# Nanobody variants against 7,8-dihydroneopterin aldolase

Target, 7,8-dihydroneopterin aldolase from Pasteurellaceae: MTDKVFIHELTAFASIGAYEWEHTIKQRLVFNIEMAWDFSRTVADDDVQYCLNYAEVSQKILDFVENTPFKLVETVAYRVAELLQHEFGVKSLRIELHKPKAVAQSSSVGVIVER

Starting nanobody, numbered sequentially: QLQLVESGGGLVQPGGSLRLSCEASGFVSSIRRIGWYRQAPGKQRELVAFIYSWGLRNYADSVKGRFTISRDNAKNTVYLQMNSLRPEDTAIYYCAAYVIYDDYLREYWGKGTPVTVSS

All structures and binding outcomes here are predictions from computed models, not measurements.

## Trial 1: R32Y and L105V

In the starting binder, R32 of CDR1 hydrogen-bonds to the backbone of target T11, rests against target F13 and forms a salt bridge with target E66. L105 of CDR3 contacts target F13 and K26, pairing with the latter through a backbone hydrogen bond. The double replacement is computed to be strongly unfavorable. No reliable pose emerges, so contacts cannot explain the loss, and neither replacement can be blamed alone. The starting design remains the parent, the best design so far, from which the next variant is made.

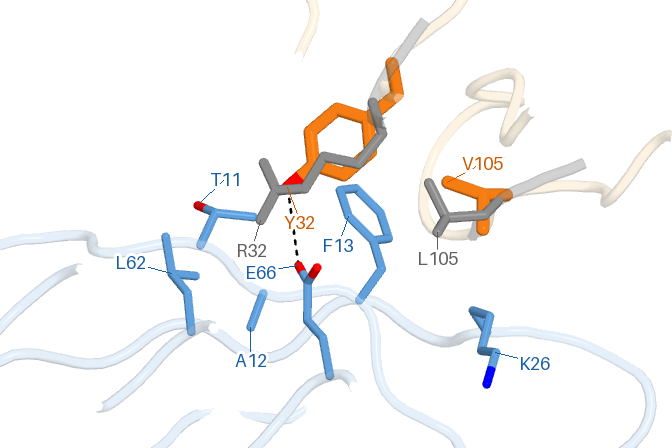
R32Y and L105V near target T11, F13, K26 and E66, with old side chains gray, new ones orange and target residues blue. Each close-up shows one of several predicted models, with close polar atoms joined by dashes; the text counts only contacts that most of the models share.

## Trial 2: L56I and E107V

Binder L56 in CDR2 lies against target D63, while E107 in CDR3 only grazes target T24. The variant is a better predicted binder and becomes the parent. I56 now sits against target Q59, which also gains a hydrogen bond with binder W54, and V107 has no stable contact. A closer fit of CDR2 to the target helix may contribute, as may the removal of an unpaired charge.

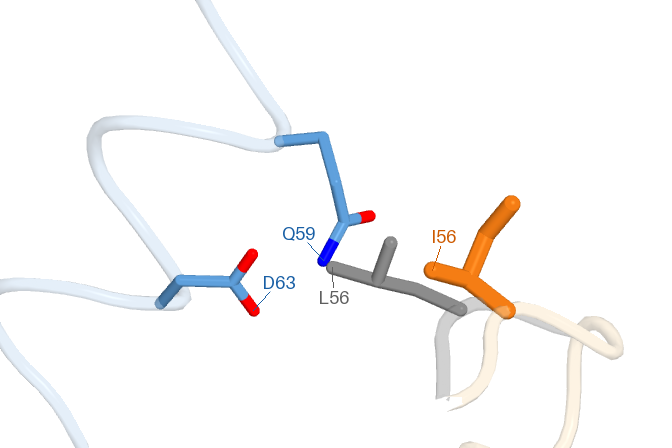
L56I beside target Q59 and D63.

## Trial 3: R32Y and R57P

Binder R32 engages target T11, F13 and E66, whereas R57 in CDR2 has no consistent partner. Predicted binding is essentially unchanged, and the parent stays. Y32 lies against target F13 and E66 and hydrogen-bonds to the latter, while P57 remains unengaged. Binder R33 and Y52 both turn to target E66, giving up hydrogen bonds to target N67 and D63, respectively. The gains and losses may roughly cancel.

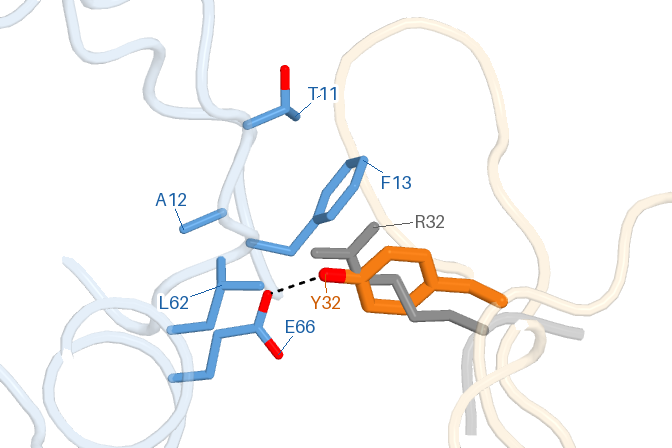
R32Y with target T11, F13, L62 and E66.

## Trial 4: R33N and Y98W

Binder R33 in CDR1 hydrogen-bonds to target N67 but lies near the like charge of target K26, which Y98 of CDR3 touches. This pair is computed to be favorable and is carried forward. N33 only brushes target E66, and W98 keeps the contact with the target lysine. Relief of charge repulsion and a broader ring against the lysine's hydrocarbon chain are both plausible causes, which this trial cannot separate.

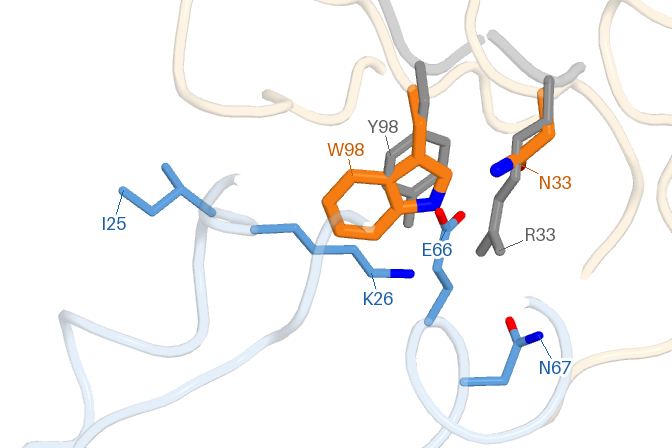
R33N and Y98W among target I25, K26, E66 and N67.

## Trial 5: F50T and D102P

Binder F50 in CDR2 rests on target N67, and D102 in CDR3 makes marginal contact with target F13, R28 and K101. The result is a much poorer predicted binder. T50 has no lasting contact and P102 only skims target R28, although binder L47 now reaches target N67. Loss of the aromatic surface, or a proline constraint on the loop, could be responsible.

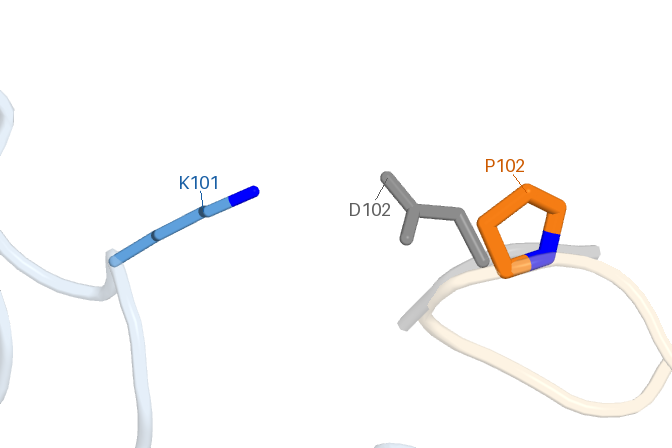
D102P near target K101.

## Trial 6: R32D and W98E

The replacements affect binder R32, which spans target T11, F13 and E66, and binder W98, which leans on target K26. Together they are computed to be highly unfavorable. The model finds no dependable placement for the nanobody. An aspartate facing target E66 would be expected to repel it, and glutamate lacks tryptophan's flat surface, but no contacts are available to check either idea.

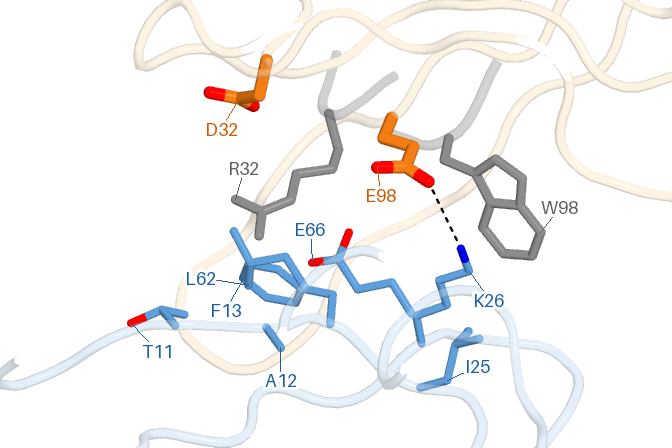
R32D and W98E with target T11, F13, K26 and E66.

## Trial 7: N33K and D103N

Binder N33 scarcely reaches target E66. D103 in CDR3 forms salt bridges with target R28 and K101, and its backbone pairs with that of target R28. This variant is a poorer predicted binder. N103 keeps the backbone bond without the salt bridges, K33 returns a positive charge to the vicinity of target K26, and binder F50 leaves target N67. Either charge change could account for the decline.

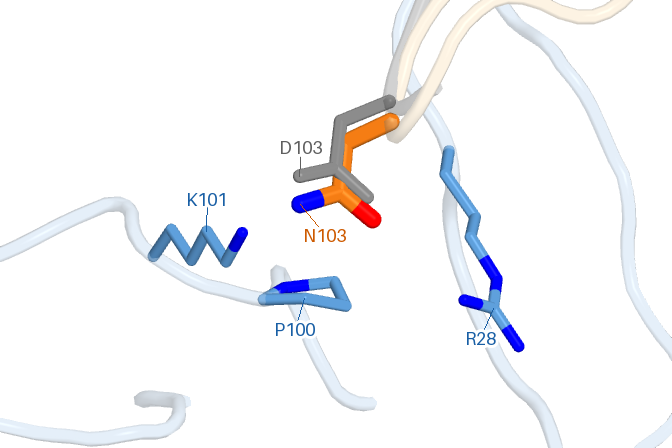
D103N beside target R28, P100 and K101.

## Trial 8: Y52S and D102E

Binder Y52 in CDR2 hydrogen-bonds to target D63, and binder D102 sits at the fringe of target F13, R28 and K101. Replacing both gives a far poorer predicted binder. Its pose is too uncertain to interpret. Serine keeps a hydroxyl but probably cannot reach as far as tyrosine, though the longer acid at 102 may also matter.

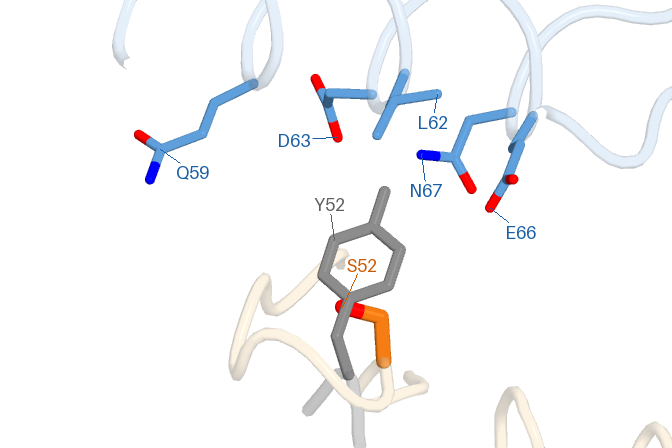
Y52S facing target Q59, L62, D63, E66 and N67.

## Trial 9: D102Y and Y104E

Within CDR3, D102 lightly contacts target F13, R28 and K101, and Y104 lies against target I25. The combination is computed to be very unfavorable. Y102 only grazes target R28, and E104 still meets target I25, so the contacts explain little. A carboxylate is plausibly a worse neighbor for isoleucine than an aromatic ring is.

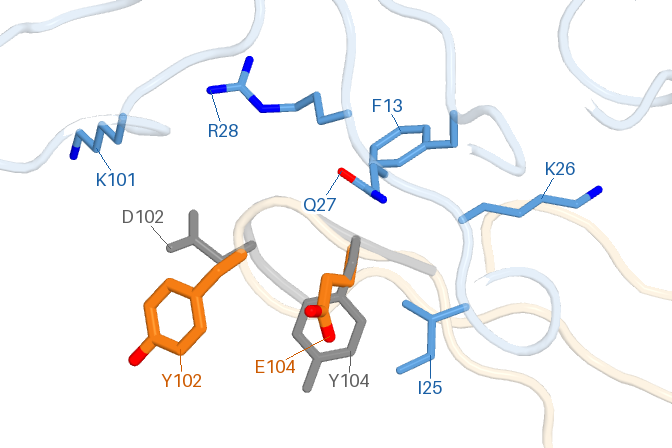
Y104E and D102Y with target F13, I25, R28 and K101.

## Trial 10: W54T

Binder W54 in CDR2 hydrogen-bonds to target Q59 and sits against target L62. This single replacement yields a much poorer predicted binder. No trustworthy pose remains. The indole offers both a hydrogen-bond donor and a wide nonpolar face, and threonine is probably too short to supply either to the target helix.

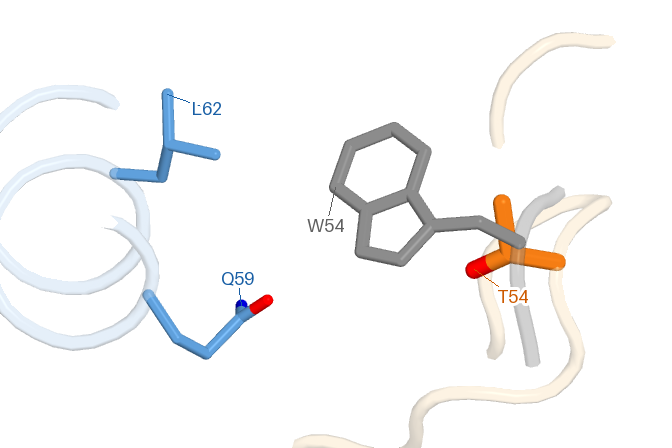
W54T next to target Q59 and L62.

## Trial 11: I100P and D103E

Binder I100 in CDR3 contacts target F13, while binder D103 pairs with the charges of target R28 and K101. The two replacements are computed to be unfavorable. E103 retains both salt bridges and the backbone bond to target R28, but binder P100 hardly reaches target F13, and binder F50 loses target N67. Reduced packing is the likelier cause, although the proline is not tested alone.

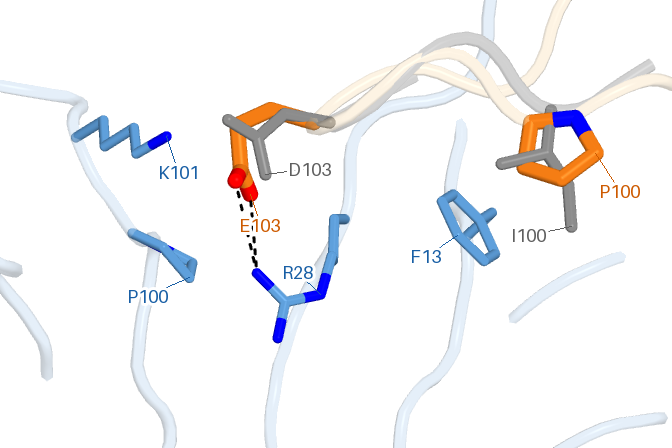
D103E and I100P in the binder, with target F13, R28 and K101.

## Trial 12: L105F

Binder L105 fits against target F13 and K26, with a main-chain hydrogen bond to that lysine. With phenylalanine here, the nanobody is a far poorer predicted binder. The model settles on no convincing arrangement. A rigid ring may be too bulky for a spot where the two backbones must approach closely.

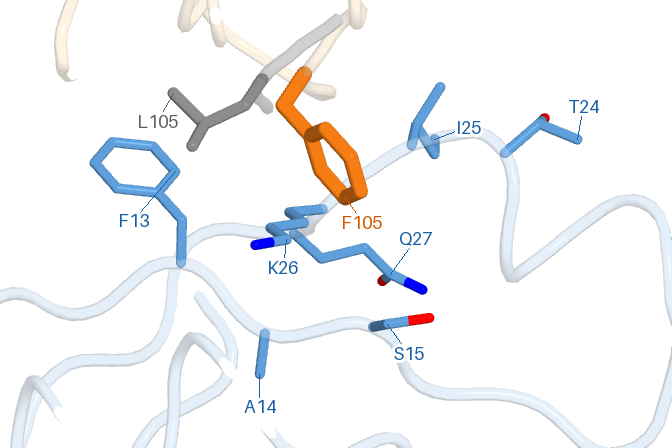
L105F laid onto the parent's pose, with target F13, T24, I25 and K26.

## Trial 13: W98M

Binder W98 lies along target K26. Its replacement is computed to be strongly unfavorable. M98 makes no persistent contact with the target. Since tyrosine and tryptophan both reach the lysine, the position appears to need a broad aromatic face, which a flexible nonpolar chain does not provide.

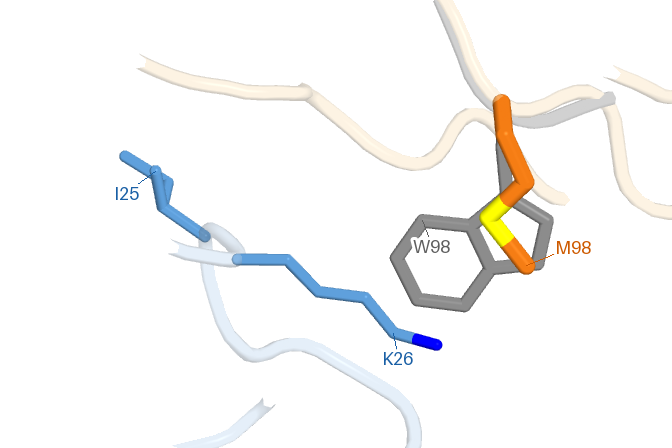
W98M beside target I25 and K26.

## Trial 14: L105A

In the parent, L105 touches target F13 and K26 and bonds to the lysine's backbone. The alanine variant is a better predicted binder and becomes the new parent. A105 preserves all of these contacts, and binder W98 now also reaches target F13 and E66. Binder D102 gains a backbone hydrogen bond to target R28, while binder D103 loses its salt bridges. The small side chain probably lets CDR3 settle more closely, outweighing the lost ion pairs.

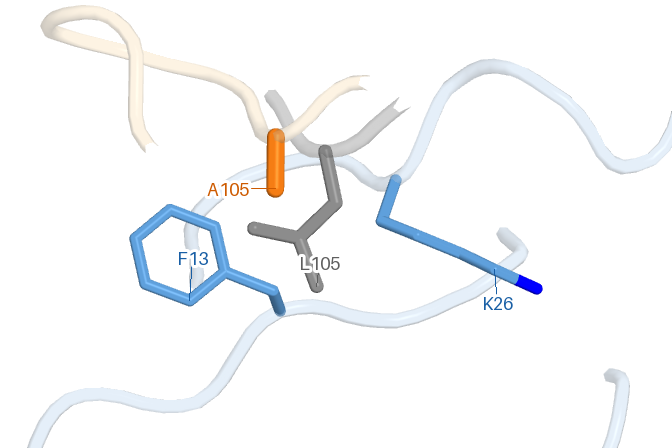
L105A against target F13 and K26.

## Trial 15: R32K and D103E

Binder R32 still joins target T11, F13 and E66. Binder D103 now touches target K101 and keeps its backbone bond with target R28. The pair is computed to be highly unfavorable. K32 retains target F13 and E66 but not the bond to target T11. E103 adds a salt bridge with target K101, while binder D102 loses its backbone bond to target R28. Both charges are conserved, which suggests that side-chain shape and hydrogen-bond geometry matter.

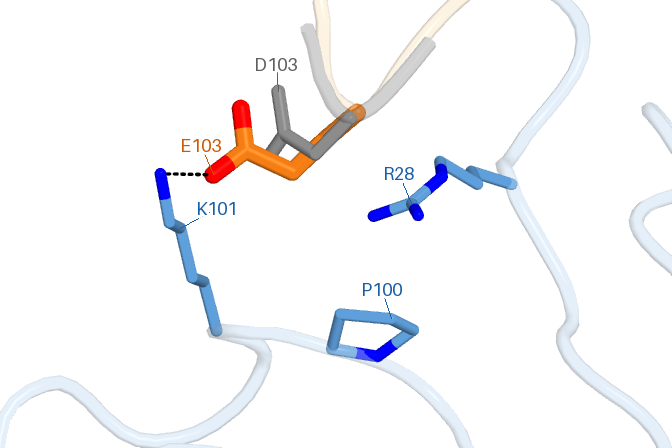
D103E near target R28, P100 and K101.

## Trial 16: R32Y and I100L

Binder R32 and I100 both rest on target F13, and the arginine also bonds to target T11 and E66. A much poorer predicted binder results. Both new residues still meet target F13, and Y32 hydrogen-bonds to target E66, but the bond to target T11 is gone. Binder W98 shifts from target F13 and E66 toward target I25, and binder W54 loses its bond to target Q59. This wider rearrangement may explain the drop.

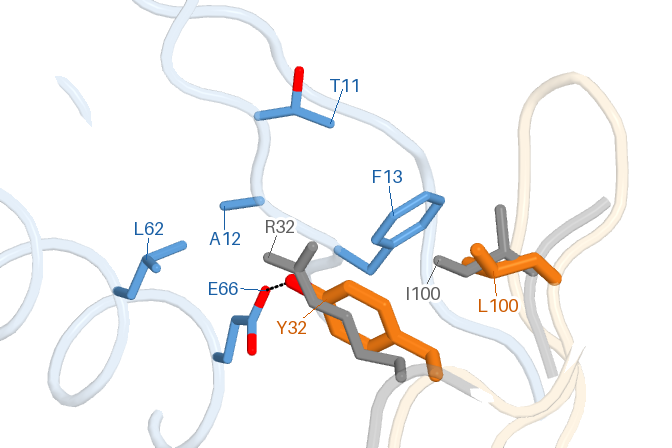
R32Y and I100L with target T11, F13, L62 and E66.

## Trial 17: Y52R and A105M

Binder Y52 touches target Q59 and hydrogen-bonds to target D63, while binder A105 sits against target F13 and K26. These replacements are computed to be unfavorable. R52 forms salt bridges with target D63 and E66, and M105 keeps alanine's contacts. However, binder W98 exchanges target F13 and E66 for target T24 and I25, and binder R106 leaves target I25. Renewed bulk at 105 may displace the tryptophan, though the effect of R52 is not isolated.

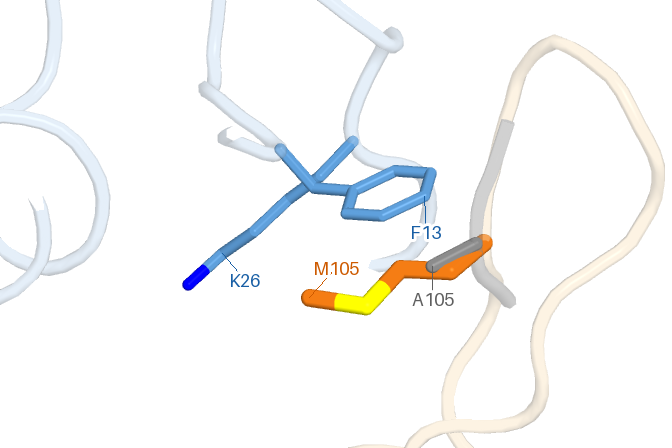
A105M beside target F13 and K26.

## Trial 18: R32Y

Only binder R32 changes, the partner of target T11, F13 and E66. The variant is a far poorer predicted binder. Y32 contacts target F13 and hydrogen-bonds to target E66, but supplies neither the salt bridge nor the bond to target T11. Binder W98 again loses target F13 and E66, and binder V107 loses target K26. The same replacement, paired with R57P, makes little difference in trial 3, so its cost may depend on W98 packing that the earlier parent lacks.

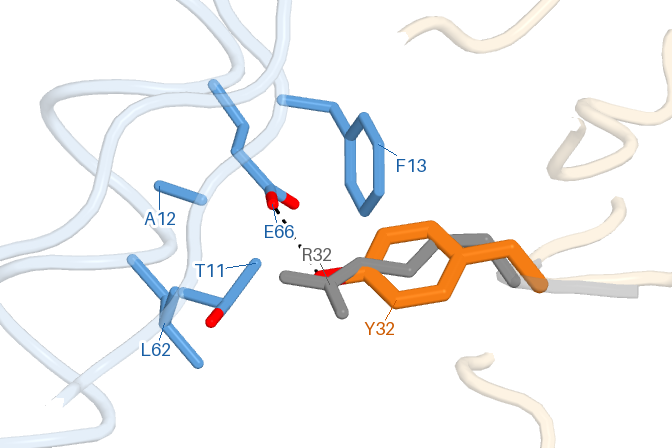
R32Y among target T11, A12, F13, L62 and E66.

## The best design and what the predictions favor

The best design is that of trial 14, carrying R33N, L56I, Y98W, L105A and E107V. It is a far better predicted binder than the start, although its interface is modeled with only moderate confidence.

Final sequence: QLQLVESGGGLVQPGGSLRLSCEASGFVSSIRNIGWYRQAPGKQRELVAFIYSWGIRNYADSVKGRFTISRDNAKNTVYLQMNSLRPEDTAIYYCAAWVIYDDYARVYWGKGTPVTVSS

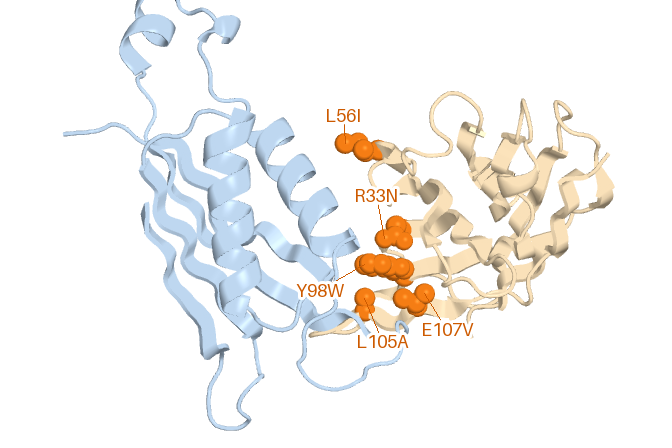
The final complex, with the target pale blue, the binder pale orange and side chains that differ from the start as orange spheres.

The predictions favor a binder that surrounds target F13 with R32, W98, I100 and A105. Arginine suits position 32 because it appears to link the target T11 backbone with target E66. Position 98 favors a large aromatic ring, and 105 a very small side chain. CDR3 also pairs its backbone with target T24, K26 and R28 through binder positions 107, 105 and 103, with binder D102 near target K101 and binder Y104 on target I25. Along the target helix, W54 has the clearest support, accompanied by binder F50, Y52, I56 and N58.

Single replacements argue against tyrosine at 32 in the final design, threonine at 54, methionine at 98 and phenylalanine at 105. Paired replacements suggest, less firmly, avoiding positive charge at 33, proline at 100 or 102, and loss of the rings at 50, 52 and 104. Variants that add salt bridges show no predicted gain, so the models appear to favor close packing and intact backbone hydrogen bonds over extra charge pairs.